A phenylalanine sits in a leucine-rich helix near the C-terminus of the target, a Thermus protein containing an alpha-D-phosphohexomutase alpha/beta/alpha domain. An 88-residue minibinder surrounds its ring with side chains from a helix and a sheet. All the effects described here are judged at the interface of computed structures, and none has been measured.

Target sequence: MGLEEDLRELHPLPHPLFYGVDPDPKPENLPTLLVLMKAVEPPAVGFALDGDADRLSVVLPGGEVMPPDRVLKALEEALKGKEVQGDGQGRYLFPWYLPEPDPFLAALLLMGKLL

Starting binder: MIMIKRFKSLKDLLNFVRLIIKLFEFEMPEDEEDLLERIKETVKVSSSPEGAEPFKFYSPAFPNYKEEIIKFYRYEGSYILIIEFIKR

The predicted pose of the binder on its target:
């Protein structure tokens, strides 16, 4: 496993989003991420955001997209008593933080839980 | 691995930094108030990740990583947090 296995950005583009560019990403090319995750060895996790950056897709080693209810359970376990709400479609909300979904915080929690 | 988060205001950025320090038990070489003052200064002078001062953190929440490098800068009216996880 290496840093590439943890990177949720699709690798066909050499990281243009990280060097002072627009942080408002386009819909991710999920098929490319699935291919990458099929070749990776555990522990690893892949993340993809939708075009408005509200939804988070979580991809496991072997290329399985983690179902939203399993993602929610993992977030609940990582938070140990703090509330998280899921809409079943990849939006995860932390009411004690902000009244809107936060895929960045969700991804951080999943990195800590799954890796 | 690199993650980027955008904030509409400095207050929102600083509130998020306080949150993740507590939530992930980040260890850093300075106290939190001095850290937050340094962040306020770096976003005044930095407009890209290349020029931004790196802040080193360590967290037991990410045991497969040696450390975390966080940079803060201002871009097109937003405040940007970039976090890079450094593998062992």
């Amino acid at each position: 496993m290496g840093l590439e296995e943890d990177l949720r950005e699709l690798h066909p583009l050499p990281h243009p989003l990280f060097y002072g560019v627009d942080p408002d990403p386009k819909p991710e090319n999920l098929p490319t991420l699935l291919v990458l995750m099929k070749a990776v060895e555990p522990p690893a996790v892949g993340f993809a955001l939708d075009g408005d950056a509200d939804r988070l897709s979580v991809v496991l080693p072997g290329g399985e997209v983690m179902p939203p209810d399993r993602v929610l359970k993992a977030l609940e376990e990582a938070l140990k008593g703090k509330e998280v709400q899921g809409d079943g479609q990849g939006r995860y909300l932390f009411p004690w933080y902000l009244p809107e979904p936060d895929p960045f915080l969700a991804a951080l929690l999943l990195m800590g839980k799954l890796l | 691995m690199i993650m980027i988060k955008r904030f509409k205001s400095l207050k929102d950025l600083l509130n998020f930094v306080r949150l993740i320090i507590k939530l992930f038990e980040f260890e850093m070489p300075e106290d939190e108030e001095d850290l937050l003052e340094r962040i306020k200064e770096t976003v005044k002078v930095s407009s890209s990740p290349e020029g931004a001062e790196p802040f080193k953190f360590y967290s037991p929440a990410f045991p497969n990583y040696k450390e975390e490098i966080i940079k803060f800068y201002r871009y097109e009216g937003s405040y940007i947090l970039i976090i890079e996880f450094i593998k062992r």

That phenylalanine is the target's F104, and the binder's M3, K5, F16 and I83 lie against it. Each mutant is built on and compared with the template, the best design so far.

The first mutant is E27R/N64A, both in binder loops. E27 has no lasting contact, while N64 hydrogen-bonds to the backbone of target L115. The modelled interface improves, and the mutant becomes the template. Neither new residue holds on to the target, but the binder repositions. The hydrogen bond appears dispensable, though the contacts do not explain the gain.

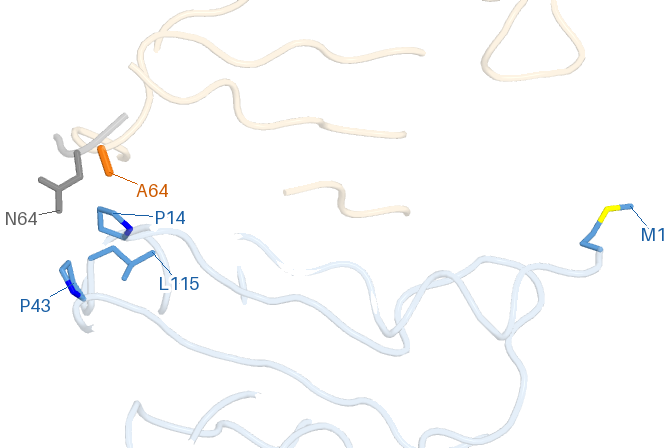
N64A near target P14, P43 and L115, with the old side chain gray, the new one orange and target residues blue. Dashes in these pictures mark polar contacts in a single prediction; only those that persist from model to model count as bonds in the text.

In K5H/L19A, strand residue K5 gives up a salt bridge to target D102 and contact with F104, and helix residue L19 is trimmed where it meets target W96 and Y97. The mutant is far less likely to bind, by the model, and cannot be placed reliably. Histidine is shorter than lysine and mostly uncharged, and alanine covers little of an aromatic ring, so either could be responsible.

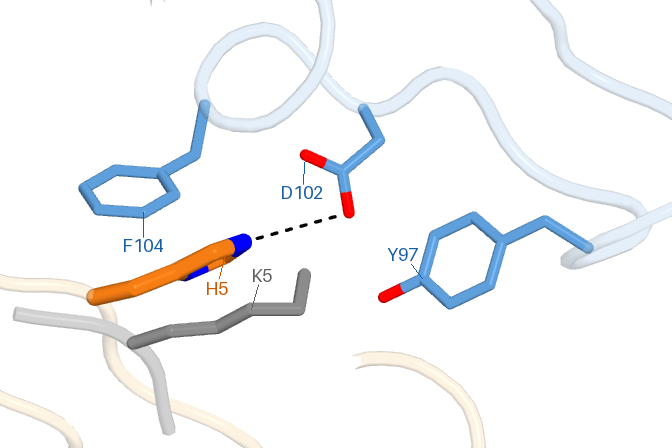
K5H beside target Y97, D102 and F104.

I4V/L19F shortens a strand residue that grazes target D22 and F104 and enlarges the leucine on W96 and Y97. The pair is expected to reduce affinity sharply. V4 brushes target D6 and F104, while F19 keeps the leucine's partners and adds L105 in an altered pose. The rigid ring may push the binder out of register.

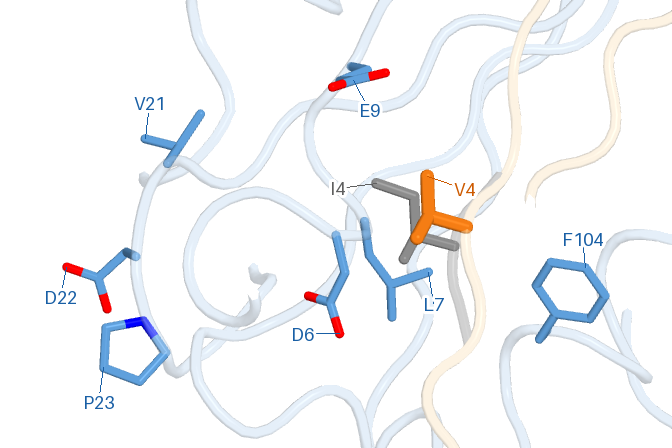
I4V among target D6, V21, D22 and F104.

Y65Q/Y75M removes two tyrosines. Loop residue Y65 rests on target H15, P16 and M111, whereas strand residue Y75 has no steady partner in this template. The modelled interface deteriorates severely, leaving no trustworthy arrangement. Replacing the ring at 65 with a polar amide is the likelier cause, since that ring covers nonpolar surface.

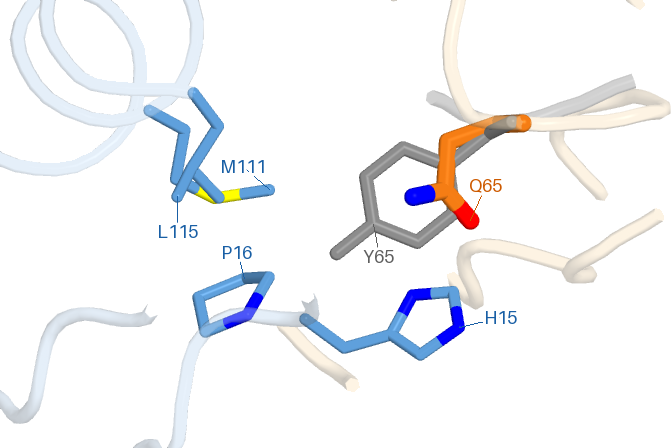
Y65Q, laid onto the earlier design's pose, with target H15, P16, M111 and L115.

Neither position in A64G/Y75D keeps contact with the target. The substitutions are predicted to destabilize the complex. The new residues also stay clear, but the binder moves and its F62 loses target L108. Glycine may loosen the loop that carries F62, although the aspartate could contribute.

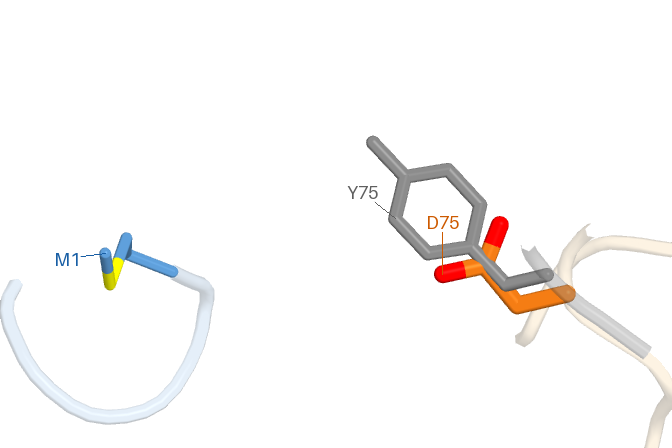
Y75D with the target's M1.

K5T/L19F returns to the lysine paired with target D102 and the leucine on W96 and Y97. Binding becomes much less likely, by the model, which finds no convincing placement. Threonine cannot form the salt bridge, but F19 has already featured in a large setback, so the lysine's share is uncertain.

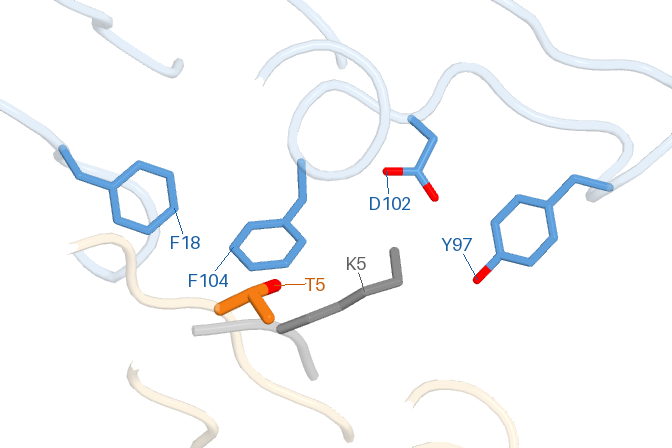
K5T near target F18, Y97, D102 and F104.

M1V/F24Y alters the binder's first residue, which lies across target P16, L17, F18, F47 and M111, and a helix ring seated on target L105, L108 and L109. A large loss of affinity is expected, and the binder's position becomes uncertain. Burying a hydroxyl among leucines would be costly, though the valine's effect cannot be separated out.

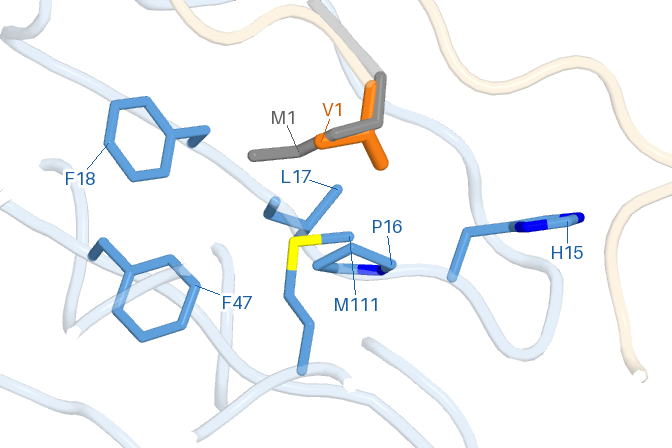
M1V, laid onto the earlier design's pose, with target P16, L17, F18, F47 and M111.

In L23I/E76L, helix residue L23 only skims target L79, W96, L105 and L109, and loop residue E76 has no stable contact. The modelled interface is about as good as before, and the template stays. I23 settles against W96 as the pose adjusts, and L76 remains free. This edge of the site seems to accept either leucine or isoleucine.

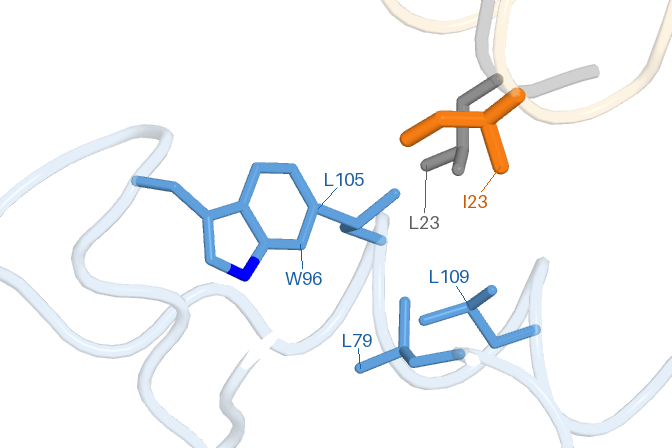
L23I with target L79, W96, L105 and L109.

M1S/I4V takes away the methionine spanning target P16 to F18, F47 and M111, and shortens the isoleucine grazing D22 and F104. The mutant is expected to enhance affinity and becomes the template. S1 lightly touches target L13 to P16, and V4 just reaches F104. A small, polar terminus may let the binder seat itself better. The tolerance of V4 here also points to F19 as the trouble in I4V/L19F.

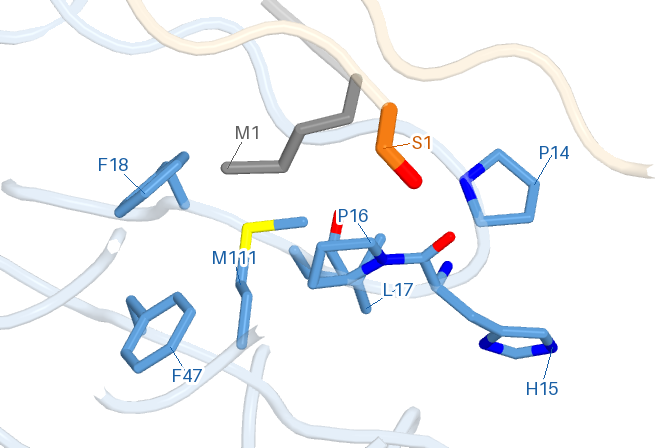
M1S with target P14 to F18, F47 and M111.

F24M/F85V replaces the ring on target L105, L108 and L109, along with a strand ring on L108 and M111. It is predicted to destabilize the complex greatly. M24 loses L105 and V85 loses L108, while binder M3 slips off L108 and Y65 off M111. Binder I20 and L81 gain contact with target L108 and F104, respectively, but apparently cannot substitute for broad aromatic faces.

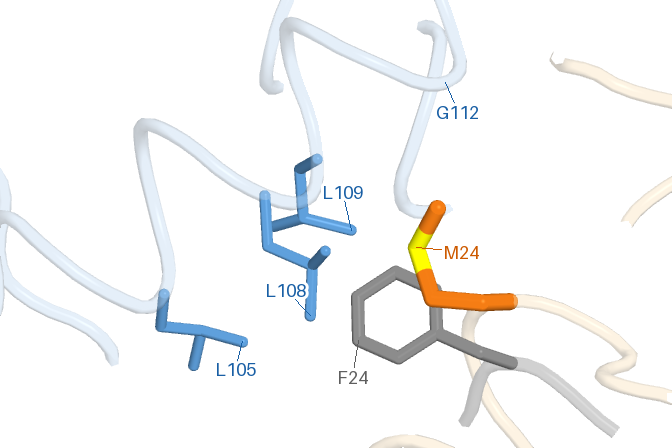
F24M against target L105, L108, L109 and G112.

S1M/R27E restores two starting residues, replacing the serine that skims target L13 to P16 and an arginine without steady contacts. The modelled interface deteriorates. M1 again lies on target F47 and M111, and E27 finds no partner. The methionine's extra packing brings no net benefit in this pair, though the charge reversal may also matter.

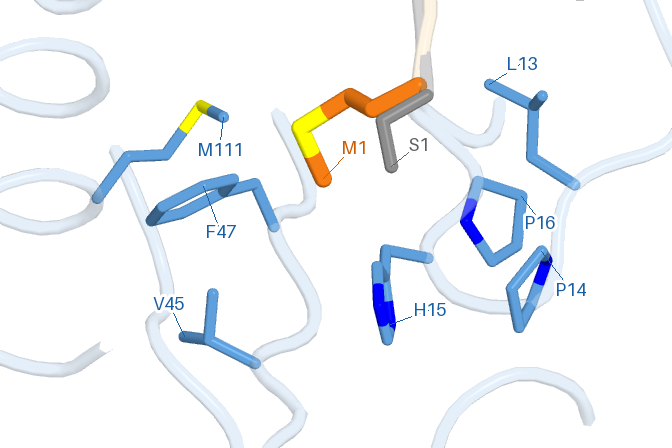
S1M near target L13 to P16, F47 and M111.

F62V/F85W shrinks the loop ring covering target L108, M111 and G112 and enlarges its neighbor on L108 and M111. This mutant is less likely to bind, by the model. V62 retains only G112, and W85 meets target H11 and M111. In the new pose, binder F24 leaves L105 and Y65 leaves L115. Binder M3 gains M111, L23 gains L109 and Y65 hydrogen-bonds to the L108 backbone, which may partly offset the loss of the rings on L108.

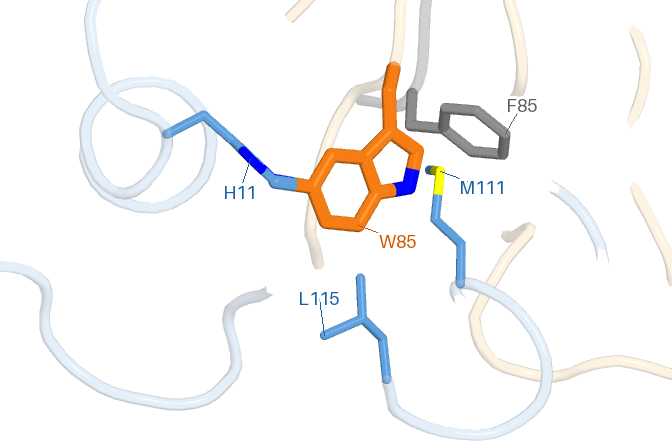
F85W with target H11, M111 and L115, the old binder laid onto the new pose.

F62W/F85I reverses the size changes at the same two rings over target L108 and M111. Affinity is expected to fall steeply. W62 keeps the phenylalanine's partners, but I85 holds only M111. Binder F24 loses L105 and Y65 loses M111, even as M3 gains M111 and I83 gains L108. Bulk at 62 seemingly cannot make up for a missing ring at 85, and may itself displace the binder.

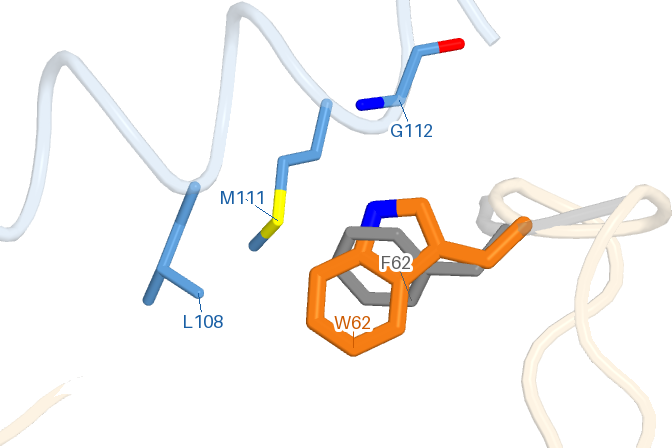
F62W over target L108, M111 and G112.

M3I/F85I changes the strand methionine on target F104, A107 and L108, plus the ring on L108 and M111. The complex is predicted to be strongly destabilized, with no dependable binding geometry. Isoleucine suits a strand, but its shorter, branched side chain probably reaches the target helix less well from these positions.

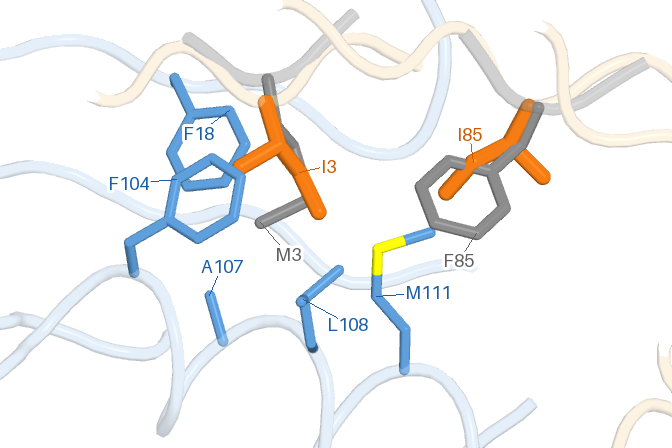
M3I and F85I, laid onto the earlier design's pose, with target F104, A107, L108 and M111.

S1M/S48D replaces the serine near target L13 to P16 and a loop serine with no regular contact. The pair is expected to reduce affinity. M1 returns to target F47 and M111 as the binder shifts, and D48 stays unengaged. Methionine has now lost ground with two different companions, which suggests that serine suits the terminus better.

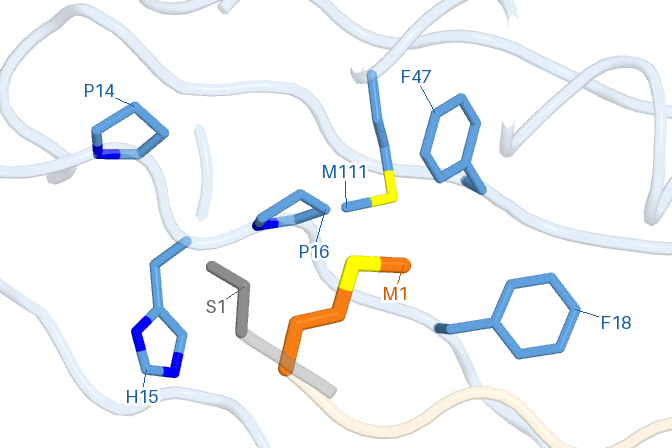
S1M beside target P16, F18, F47 and M111.

T42E/I82Q involves the binder's second helix and fourth strand, at positions with no steady hold on the target. The mutant is more likely to bind, by the model, and becomes the template. The pose changes, yet neither E42 nor Q82 engages the target, so direct contacts do not account for the gain.

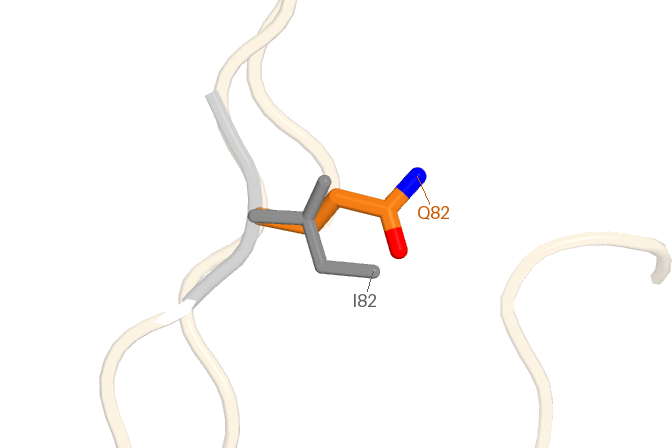
I82Q, with no target residue close enough to be drawn.

Y65F/K87P removes the hydroxyl from the ring now on target M111 and L115 and replaces a strand lysine that has no partner. Predicted affinity is essentially unchanged, so the template is kept. F65 retains both contacts, and it and P87 reach target L17, while binder M3 picks up F18. Given the earlier glutamine result, the ring at 65 seems to matter more than its hydroxyl.

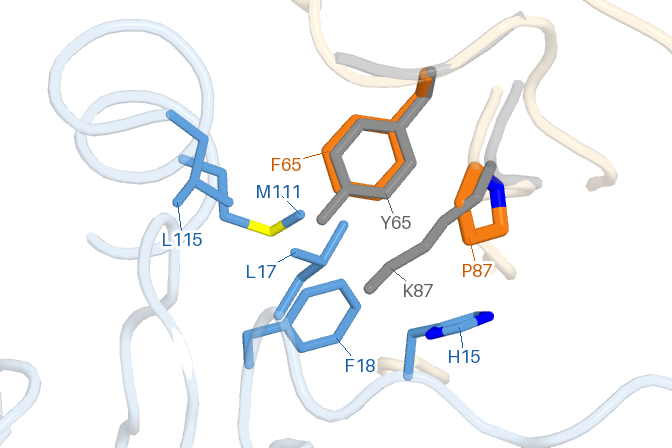
Y65F and K87P near target L17, M111 and L115, the old binder laid onto the new pose.

L19N/Y75D makes the leucine on target W96 and Y97 polar and puts a charge in place of the unengaged tyrosine. The predicted stability of the complex holds about level, and the template stands. N19 keeps Y97 alone, binder L23 gains target L109, and I83 loses F104. Position 19 thus seems to tolerate a polar residue of roughly leucine's size. The tolerance of D75 also hints that glycine was the liability in A64G/Y75D.

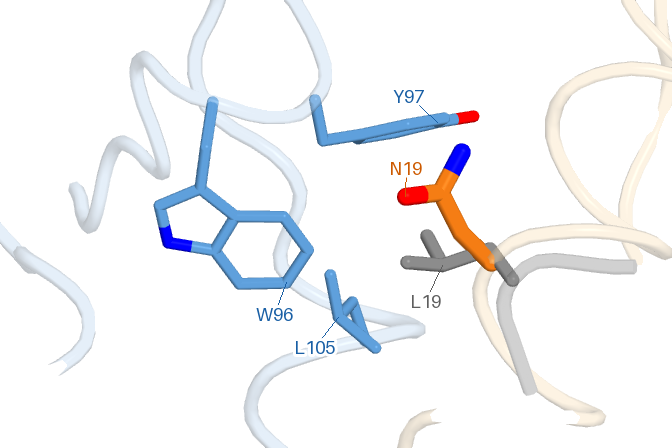
L19N with target W96, Y97 and L105.

Y75V/F85E replaces the same tyrosine and the ring on target L108 and M111. The modelled interface deteriorates drastically. V75 makes no lasting contact, and in the displaced binder E85 merely brushes target L13, P16, L17 and F18. A carboxylate is probably too costly to bury against leucine and methionine.

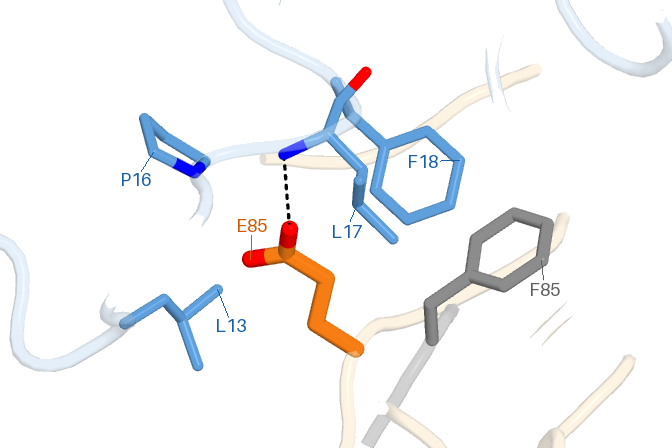
F85E near target L13, P16, L17 and F18, the old binder laid onto the new pose.

The best design overall is the template carrying M1S/I4V/E27R/T42E/N64A/I82Q. It is far more likely to bind than the starting design, by the model, and its interface is predicted with confidence.

Final binder: SIMVKRFKSLKDLLNFVRLIIKLFEFRMPEDEEDLLERIKEEVKVSSSPEGAEPFKFYSPAFPAYKEEIIKFYRYEGSYILQIEFIKR

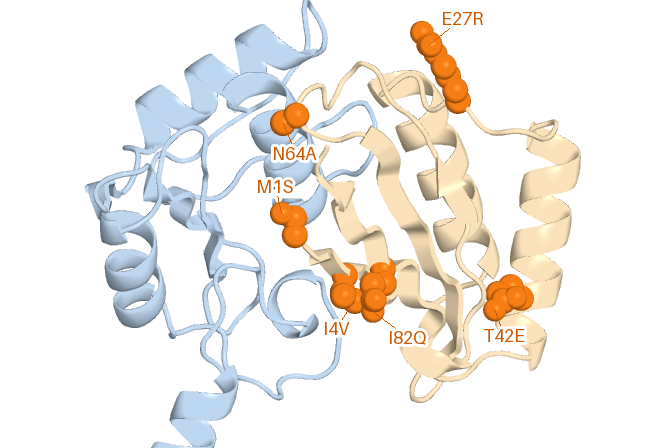
The whole final complex, with the target pale blue, the binder pale orange and side chains that differ from the start as orange spheres.

Against this target, the predictions favor close nonpolar packing along the helix from F104 to G112. Binder M3, F16 and I83 cover target F104, while K5 supplies a long, positive side chain for D102. Binder F24 lies on target L105, L108 and L109, and F62 and F85 share L108 and M111. Phenylalanine is favored at all three positions, with tyrosine or phenylalanine at 65 for target M111 and L115. Beside target W96 and Y97, position 19 accepts a medium-sized residue, and position 1 does better with serine than methionine.

The predictions disfavor small or charged residues at 85, a hydroxyl at 24, loss of the lysine at 5 or the ring at 65, and phenylalanine at 19, although each was tested alongside another substitution. Every predicted gain leaves the central side chains intact and comes from changes at the rim or away from the interface.